# Fitting a nanobody to a Desertifilum peptidase

How does a binder grip a surface made largely of loops, where exposed hydrophobic side chains lie among polar and charged ones? It has to cover the greasy patches while giving any buried polar group a partner to replace the water it loses. That is the problem at this site on Peptidase S1 from Desertifilum, and the binder is a 123-residue nanobody.

Target sequence: MIQQLWSKSVLAIAIATLSTTPLLAQTANFEGLSLATGFRRASASGNTGGSVSLSTIANTDRYNNFCIGYGGTNPDHIIELQNNFPSLRFRVNTPNEATLVIQGPDGMRCVTSTTMNPNTVLEDTNWPSGSYRVWVGSKDAGDRFRYNLVVQER

Starting nanobody: QVQLVETGGGLVQAGGSLRLSCVASGGTSSIEATGWFRQAPGKERDFVAGIDISRGSTYYQDSVKGRFTISRDNAKNTVYLQMNSLKPEDTAVYYCKAQLATPDVSYRQPSVWGRGTLVTVSS

Predicted starting complex, target first:
């Protein structure tokens, strides 16, 4: 009787430990960043390439901006924000036309290059701490080019 | 000021087709992308299809891929949504949205919405 109660208790504990969160493994294609207040400026290099529409990540962002571009299924970068940031600027340094899709704890942020925004700059306020998945896309499927993703405190 | 007018809505039987039009006027050179959203009764407004104006690249909600086609005529400042193989669940008010380019790099890019056109698909 005591062994059965102990076995049931151990099984319940084992079930509870087996229900612990699984490893959420989503690797990035390129280097990530871990950013804390005062970093000022950081960058990560990458390459575009892939024929998967980034609209499969999200069709629109939290302001109904279209999420345009082509890339892979994995994020290109994972950026950890160690604390809340009042304002950040993202920029895609490349002579080519790029797009940017950012998935964060508070939803999606999407921007595309235009003649008036040739470096695919996204500047926003109110960035909660947490993990940010970043896709840098091309406007034409399968286009390959190098870029530097630059993040700045504003 | 960019303005958008949708036309082409109506009543159609399941399996039928409709073509929606979104005519833009005003400062249309600032439009970087145009798309369609829909709102069914009691639901949130949901993305349907979009088109990037410079490349003509198209984007679709999974539920409409292969049935709906977005296209453009830049000379007429018009974007079309060809809706084929219509289902009762496609019943909604369809809205056109234009996303505008701006030198301001702020995330909250300006956009314009049309007034909507009703599509009813009977079973």

All structures and binding effects here come from computation, not experiment. Residues are numbered sequentially along each chain, without an antibody numbering scheme. Every mutation is in the nanobody, and each variant is compared with the baseline, the best design so far.

## A101->L

What happens when a small CDR3 alanine becomes leucine? Predicted affinity decreases, so the starting design stays. Both side chains rest against target T114, and the extra bulk finds no new partner. Binder R108 gains a salt bridge to target D124, which leaves the decline without an obvious cause.

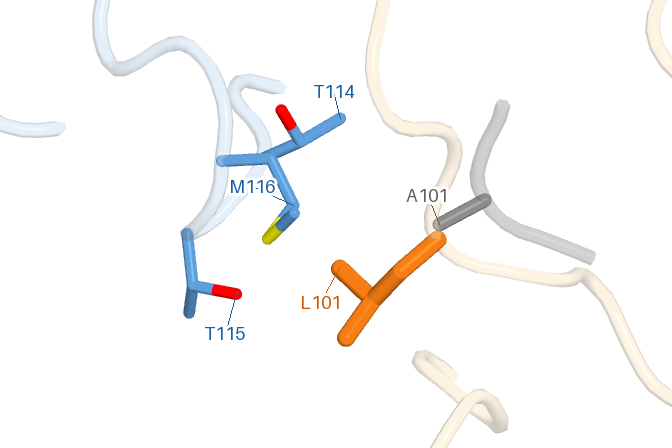
A101->L beside target T114, T115 and M116, with the old side chain gray, the new one orange and the target's residues blue. The close-ups each come from a single predicted structure, whose polar contacts are dashed; the text follows the consensus of the predictions, so the two can differ.

## A33->P and R108->Y

How does proline in CDR1 fare alongside tyrosine in CDR3? The pair is expected to hurt badly and is dropped. In the baseline, A33 lies against target F66, while R108 touches and hydrogen-bonds to target Y63. The variant yields no reliable bound structure, and neither mutation can be singled out.

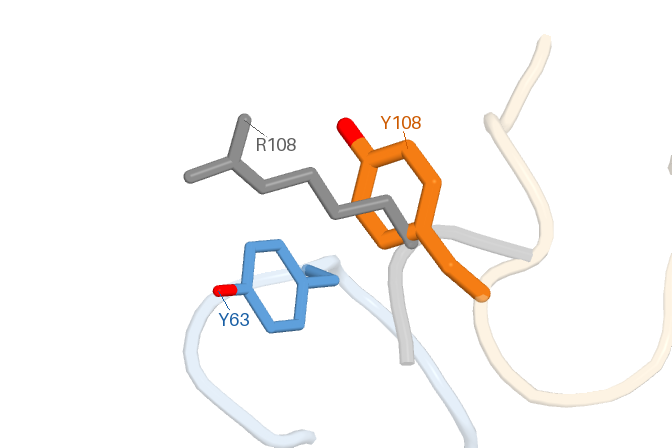
R108->Y with target Y63.

## G35->Y

Is there room for tyrosine at this CDR1 glycine? Predicted affinity falls sharply, and glycine stays. G35 only grazes target F66, and with tyrosine the complex cannot be modelled with confidence. A large ring may crowd F66 or disturb the nanobody's own fold.

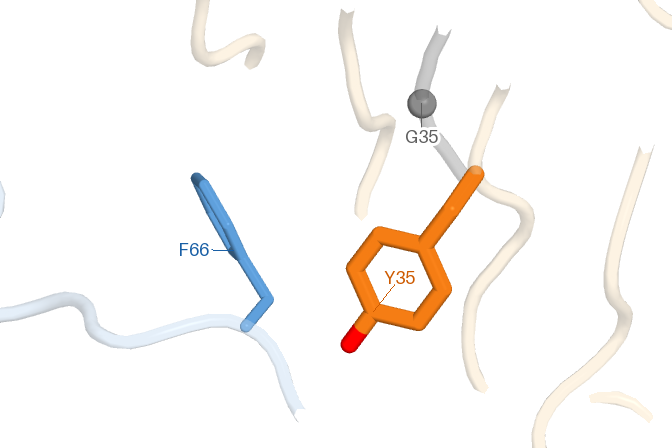
G35->Y with target F66.

## A101->K

What does lysine do at CDR3 position 101? Predicted affinity increases, making this the new baseline. Lysine keeps alanine's contact with target T114, and binder E32 gains a salt bridge to target K139. Unlike leucine, lysine is unbranched and ends in a water-friendly charge, which may suit this polar neighbourhood.

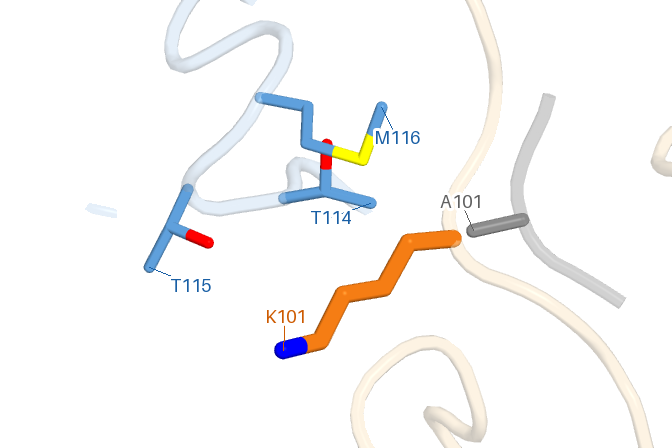
A101->K beside target T114, T115 and M116.

## A33->L and T102->S

What follows from a larger residue in CDR1 and a smaller one in CDR3? Predicted affinity is essentially unchanged, so neither is kept. L33 reaches target I68 as well as F66, while position 102 still only brushes target T114, and now N117 too. Binder K101 gains contact with target M116, but R55 loses packing against target D140 and S57 its hydrogen bond to target Y70. Gains and losses may cancel.

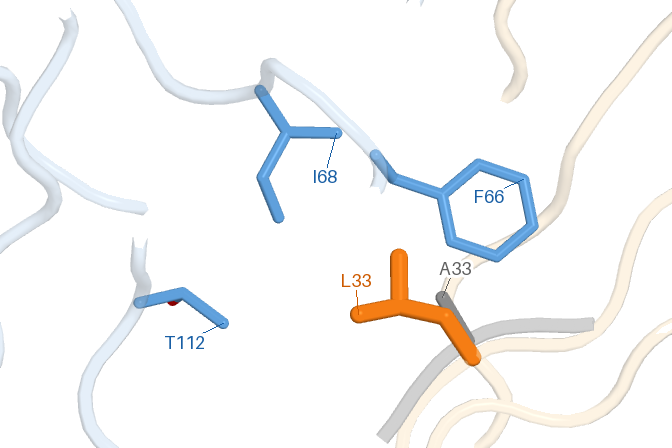
A33->L among target F66, I68 and T112.

## E32->Y and S57->V

How do tyrosine in CDR1 and valine in CDR2 work together? They are expected to help, and both enter the baseline. Y32 trades the salt bridge with target K139 for packing against target T112 and T114. V57 cannot make serine's hydrogen bond and merely skims target Y70, while binder K101 now reaches target M116. Added packing may outweigh polar bonds that compete with water, though the credit belongs to the pair.

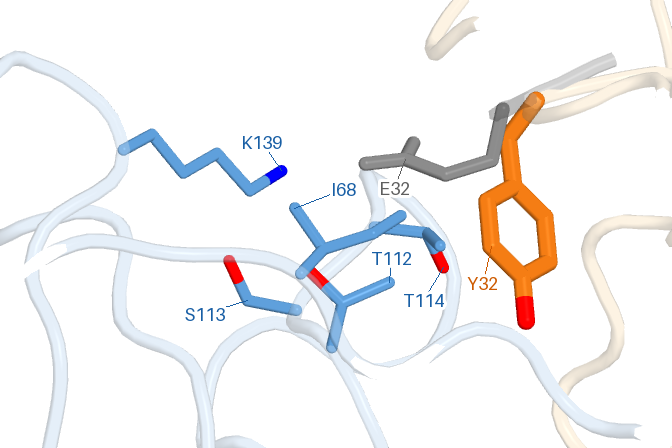
E32->Y among target I68, T112, S113, T114 and K139.

## Q99->L

Can leucine stand in for this CDR3 glutamine? Predicted affinity drops steeply, so glutamine remains. Leucine still lies against target N65 and F66, but has no amide to hydrogen-bond with the F66 backbone. It probably leaves that backbone group covered and without a partner.

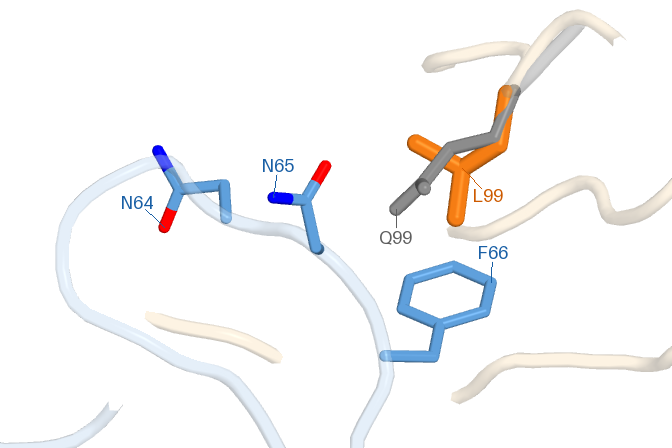
Q99->L beside target N64, N65 and F66.

## R55->E and V105->I

What comes of a charge reversal in CDR2 and an extra carbon in CDR3? A large decrease in predicted affinity rules the pair out. R55 forms salt bridges with target E97 and D140. E55 instead puts a negative charge near D140, although it touches target Y70 and bonds to the A141 backbone. I105 loses valine's packing on target V121 and its backbone bond to E123, and the nanobody shifts. Either repulsion or the lost CDR3 contacts could be responsible.

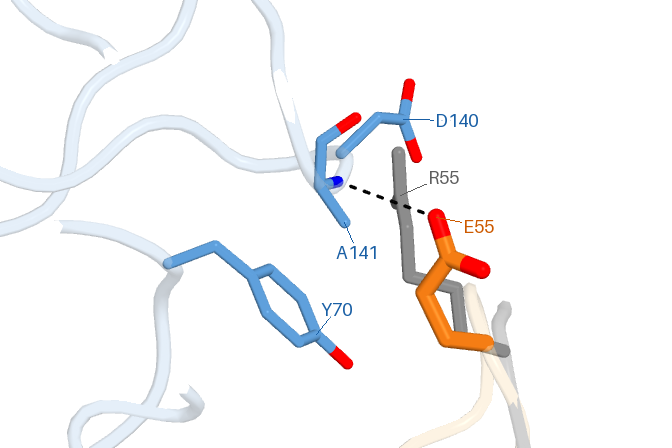
R55->E near target Y70, D140 and A141, with the old binder laid onto the new pose.

## V105->H and R108->M

What about histidine and methionine, both in CDR3? They are expected to hurt severely and are discarded. M108 preserves arginine's contact with target Y63, but H105 holds neither target V121 nor the E123 backbone. That makes position 105 the likelier, though unproven, source of trouble.

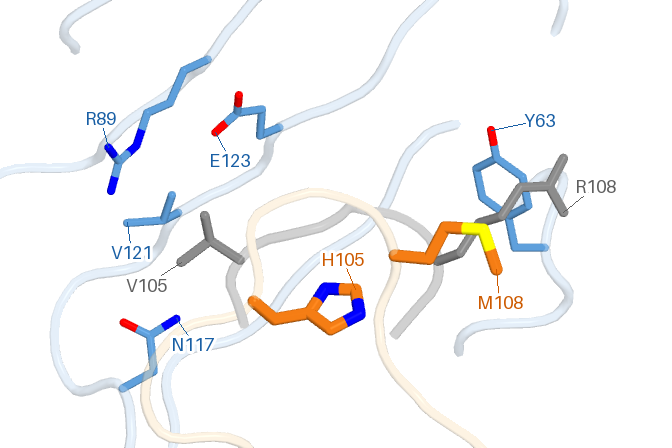
V105->H and R108->M with target Y63, R89, N117, V121 and E123.

## K101->P

How does CDR3 respond to proline at 101? Predicted affinity decreases, and lysine is retained. Proline still touches target T114 and M116, but two hydrogen bonds vanish elsewhere: binder Q99 to the target F66 backbone, and the backbone bond between binder Y107 and target E123. Its rigid ring may bend the loop out of register.

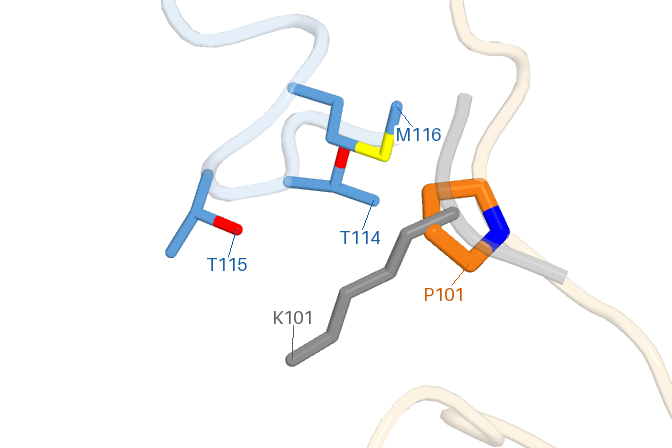
K101->P beside target T114, T115 and M116.

## Y59->W

Does a larger ring matter at this CDR2 position? Predicted affinity holds about level, and tyrosine stays. Tryptophan keeps the contacts with target S55 and I68 and adds F66. There seems to be room here, but little reward for filling it.

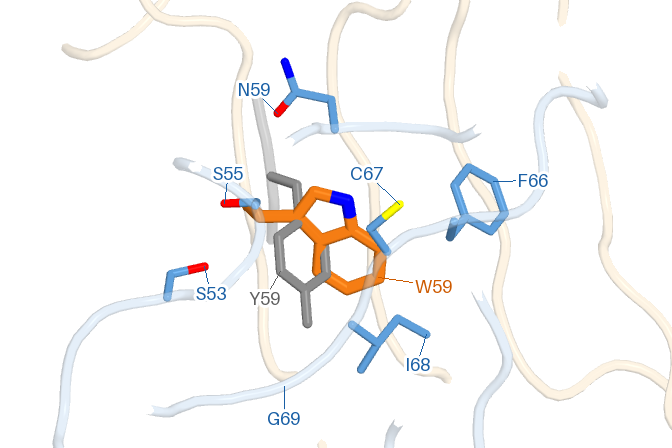
Y59->W among target S53, S55, N59, F66, C67, I68 and G69.

## Q99->E and S106->T

What do glutamate and threonine do to CDR3? Predicted affinity plunges, so the baseline stands. The nanobody adopts a different pose, with E99 leaving target N65 and F66 to hydrogen-bond with T114 and T115. Position 106 moves from the fringe of target E123 to that of Y70 and K139. Two similar-sized replacements can thus, between them, rearrange an interface.

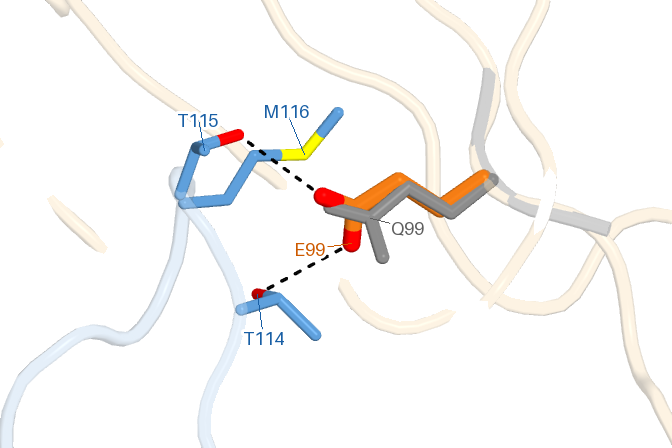
Q99->E near target T114, T115 and M116, with the old binder laid onto the new pose.

## Y107->M and P110->K

How do methionine and lysine fare further along CDR3? Predicted affinity rises, and the pair joins the baseline. M107 gives up tyrosine's hydrogen bonds to target D61 and the target M108 backbone. It keeps the packing against target Y63, R109, L122 and D124 and the backbone bond to E123, and its backbone also bonds to target N65. Flexible methionine may fit this pocket more easily. Position 110 has no lasting target contact either way, but could contribute through loop shape or charge.

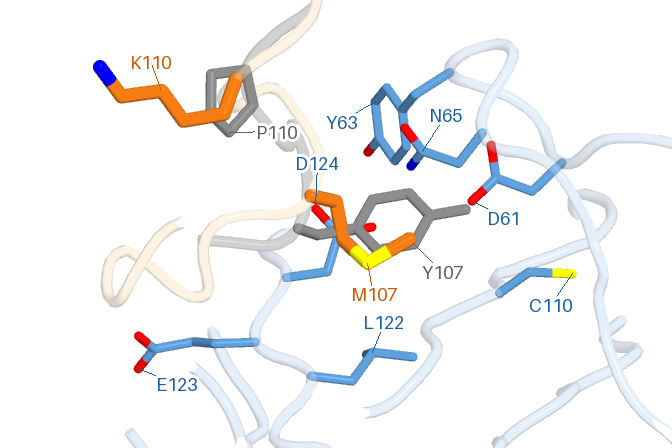
Y107->M and P110->K with target D61, Y63, N65, C110, L122, E123 and D124.

## D52->N

What if this CDR2 aspartate becomes its neutral amide? The mutation is expected to hurt greatly and is not kept. Both residues make only glancing contact with target I68, so the interface does not explain the result. Aspartate may help organize the nanobody's own loop.

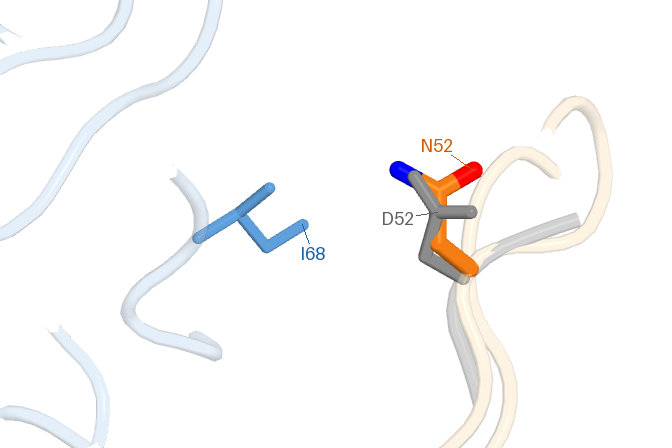
D52->N with target I68.

## A33->G

How much does one CDR1 methyl group matter? Without it, predicted affinity is far lower, so alanine stays. Glycine hardly reaches target F66. Binder Y32 also loses contact with target I68, R55 its packing on target D140, and M107 its backbone bond to target N65. Less packing and a looser backbone may unsettle the wider interface.

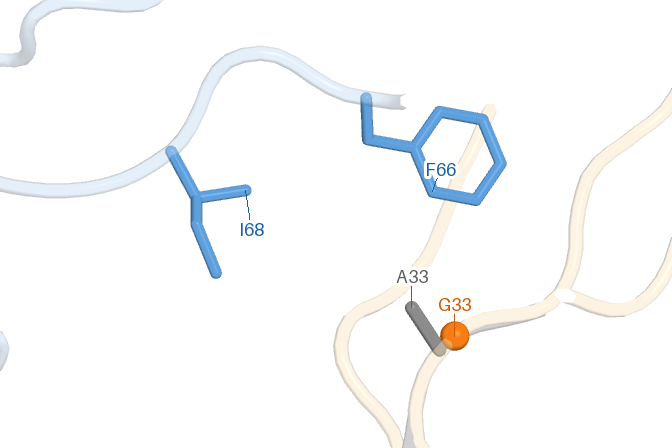
A33->G beside target F66 and I68.

## Y32->H and S106->E

What results from a smaller ring in CDR1 and an acid in CDR3? Predicted affinity decreases sharply, and both are set aside. Y32 spans target I68, T112 and T114, whereas H32 reaches only T114. E106, like serine, sits at the edge of target E123, but brings a like charge. Lost packing and repulsion are both plausible causes.

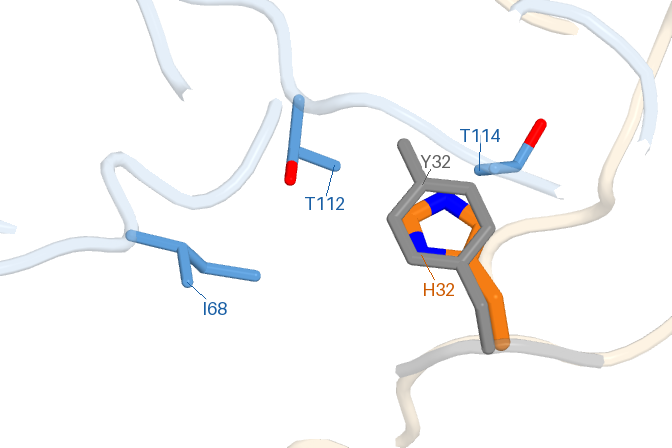
Y32->H beside target I68, T112 and T114.

## V105->T

What changes when this CDR3 valine swaps a methyl for a hydroxyl? Predicted affinity barely moves, so valine remains. Threonine keeps the packing on target V121 and the backbone bond to E123, and adds another hydrogen bond to E123, while binder Y32 loses contact with target I68. Since isoleucine and histidine both lose their hold in the paired variants, a compact shape may be what counts.

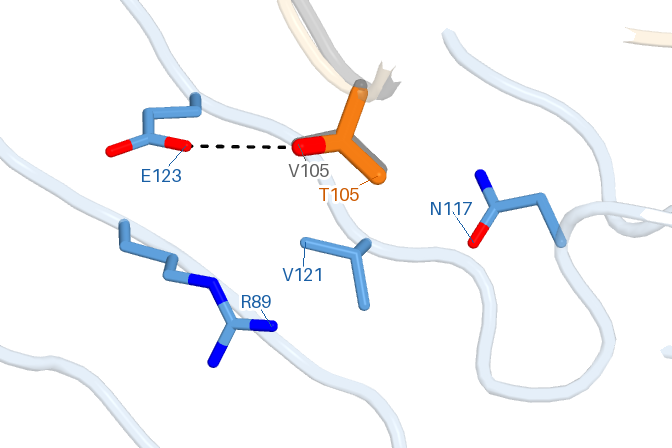
V105->T among target R89, N117, V121 and E123.

## Q99->E and V105->T

How does that threonine behave with glutamate at CDR3 position 99? The combination is expected to hurt badly and is dropped. E99 keeps glutamine's contacts with target N65 and F66, including a hydrogen bond to the F66 backbone. T105 still touches target V121, but both it and binder M107 lose their backbone bonds to target E123. Because threonine alone changes little, suspicion falls on glutamate, whose charge may be costly to bury.

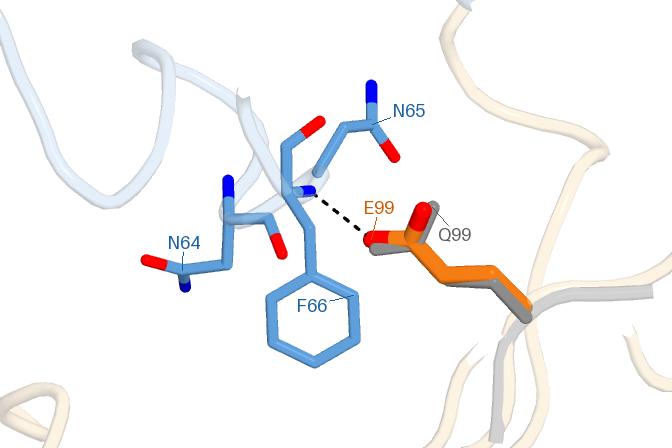
Q99->E beside target N64, N65 and F66.

## The resulting design

The best design carries E32->Y, S57->V, A101->K, Y107->M and P110->K. Its predicted affinity is far higher than the starting nanobody's, and its interface is modelled with confidence.

Final nanobody: QVQLVETGGGLVQAGGSLRLSCVASGGTSSIYATGWFRQAPGKERDFVAGIDISRGVTYYQDSVKGRFTISRDNAKNTVYLQMNSLKPEDTAVYYCKAQLKTPDVSMRQKSVWGRGTLVTVSS

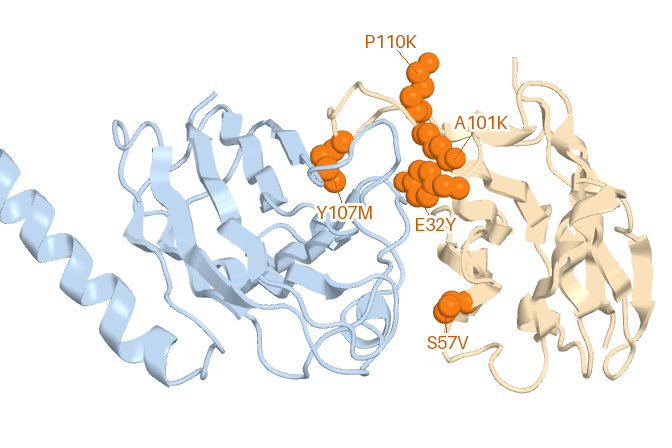
The whole final complex, with the target pale blue, the binder pale orange and the side chains that differ from the start as orange spheres.

## What this target wants

The predictions favor a close fit around target F66, supplied by binder A33, Q99 and the framework residues F37 and F47. Position 33 seems to need a side chain, position 35 does better as glycine than tyrosine, and position 99 prefers a neutral amide that can bond to the target's backbone. Nearby, binder K97 bonds to the backbone of target N64.

Along target V121 to D124, they favor a compact valine or threonine at binder 105 and methionine at 107, tested only together with K110, with both backbones bonded to target E123. Around target I68, T112, T114 and M116, the preferred binder residues are tyrosine at 32, introduced with V57, and lysine at 101, while either tyrosine or tryptophan serves at 59. In CDR2, they favor keeping D52 and a positive R55 facing target D140.

The predictions argue against glycine at 33, leucine or proline at 101, and leucine or glutamate at 99. Less certainly, since the evidence comes from paired mutations, they also discourage proline at 33, larger residues at 105, and acids at 55 or 106, next to the target's own negative charges.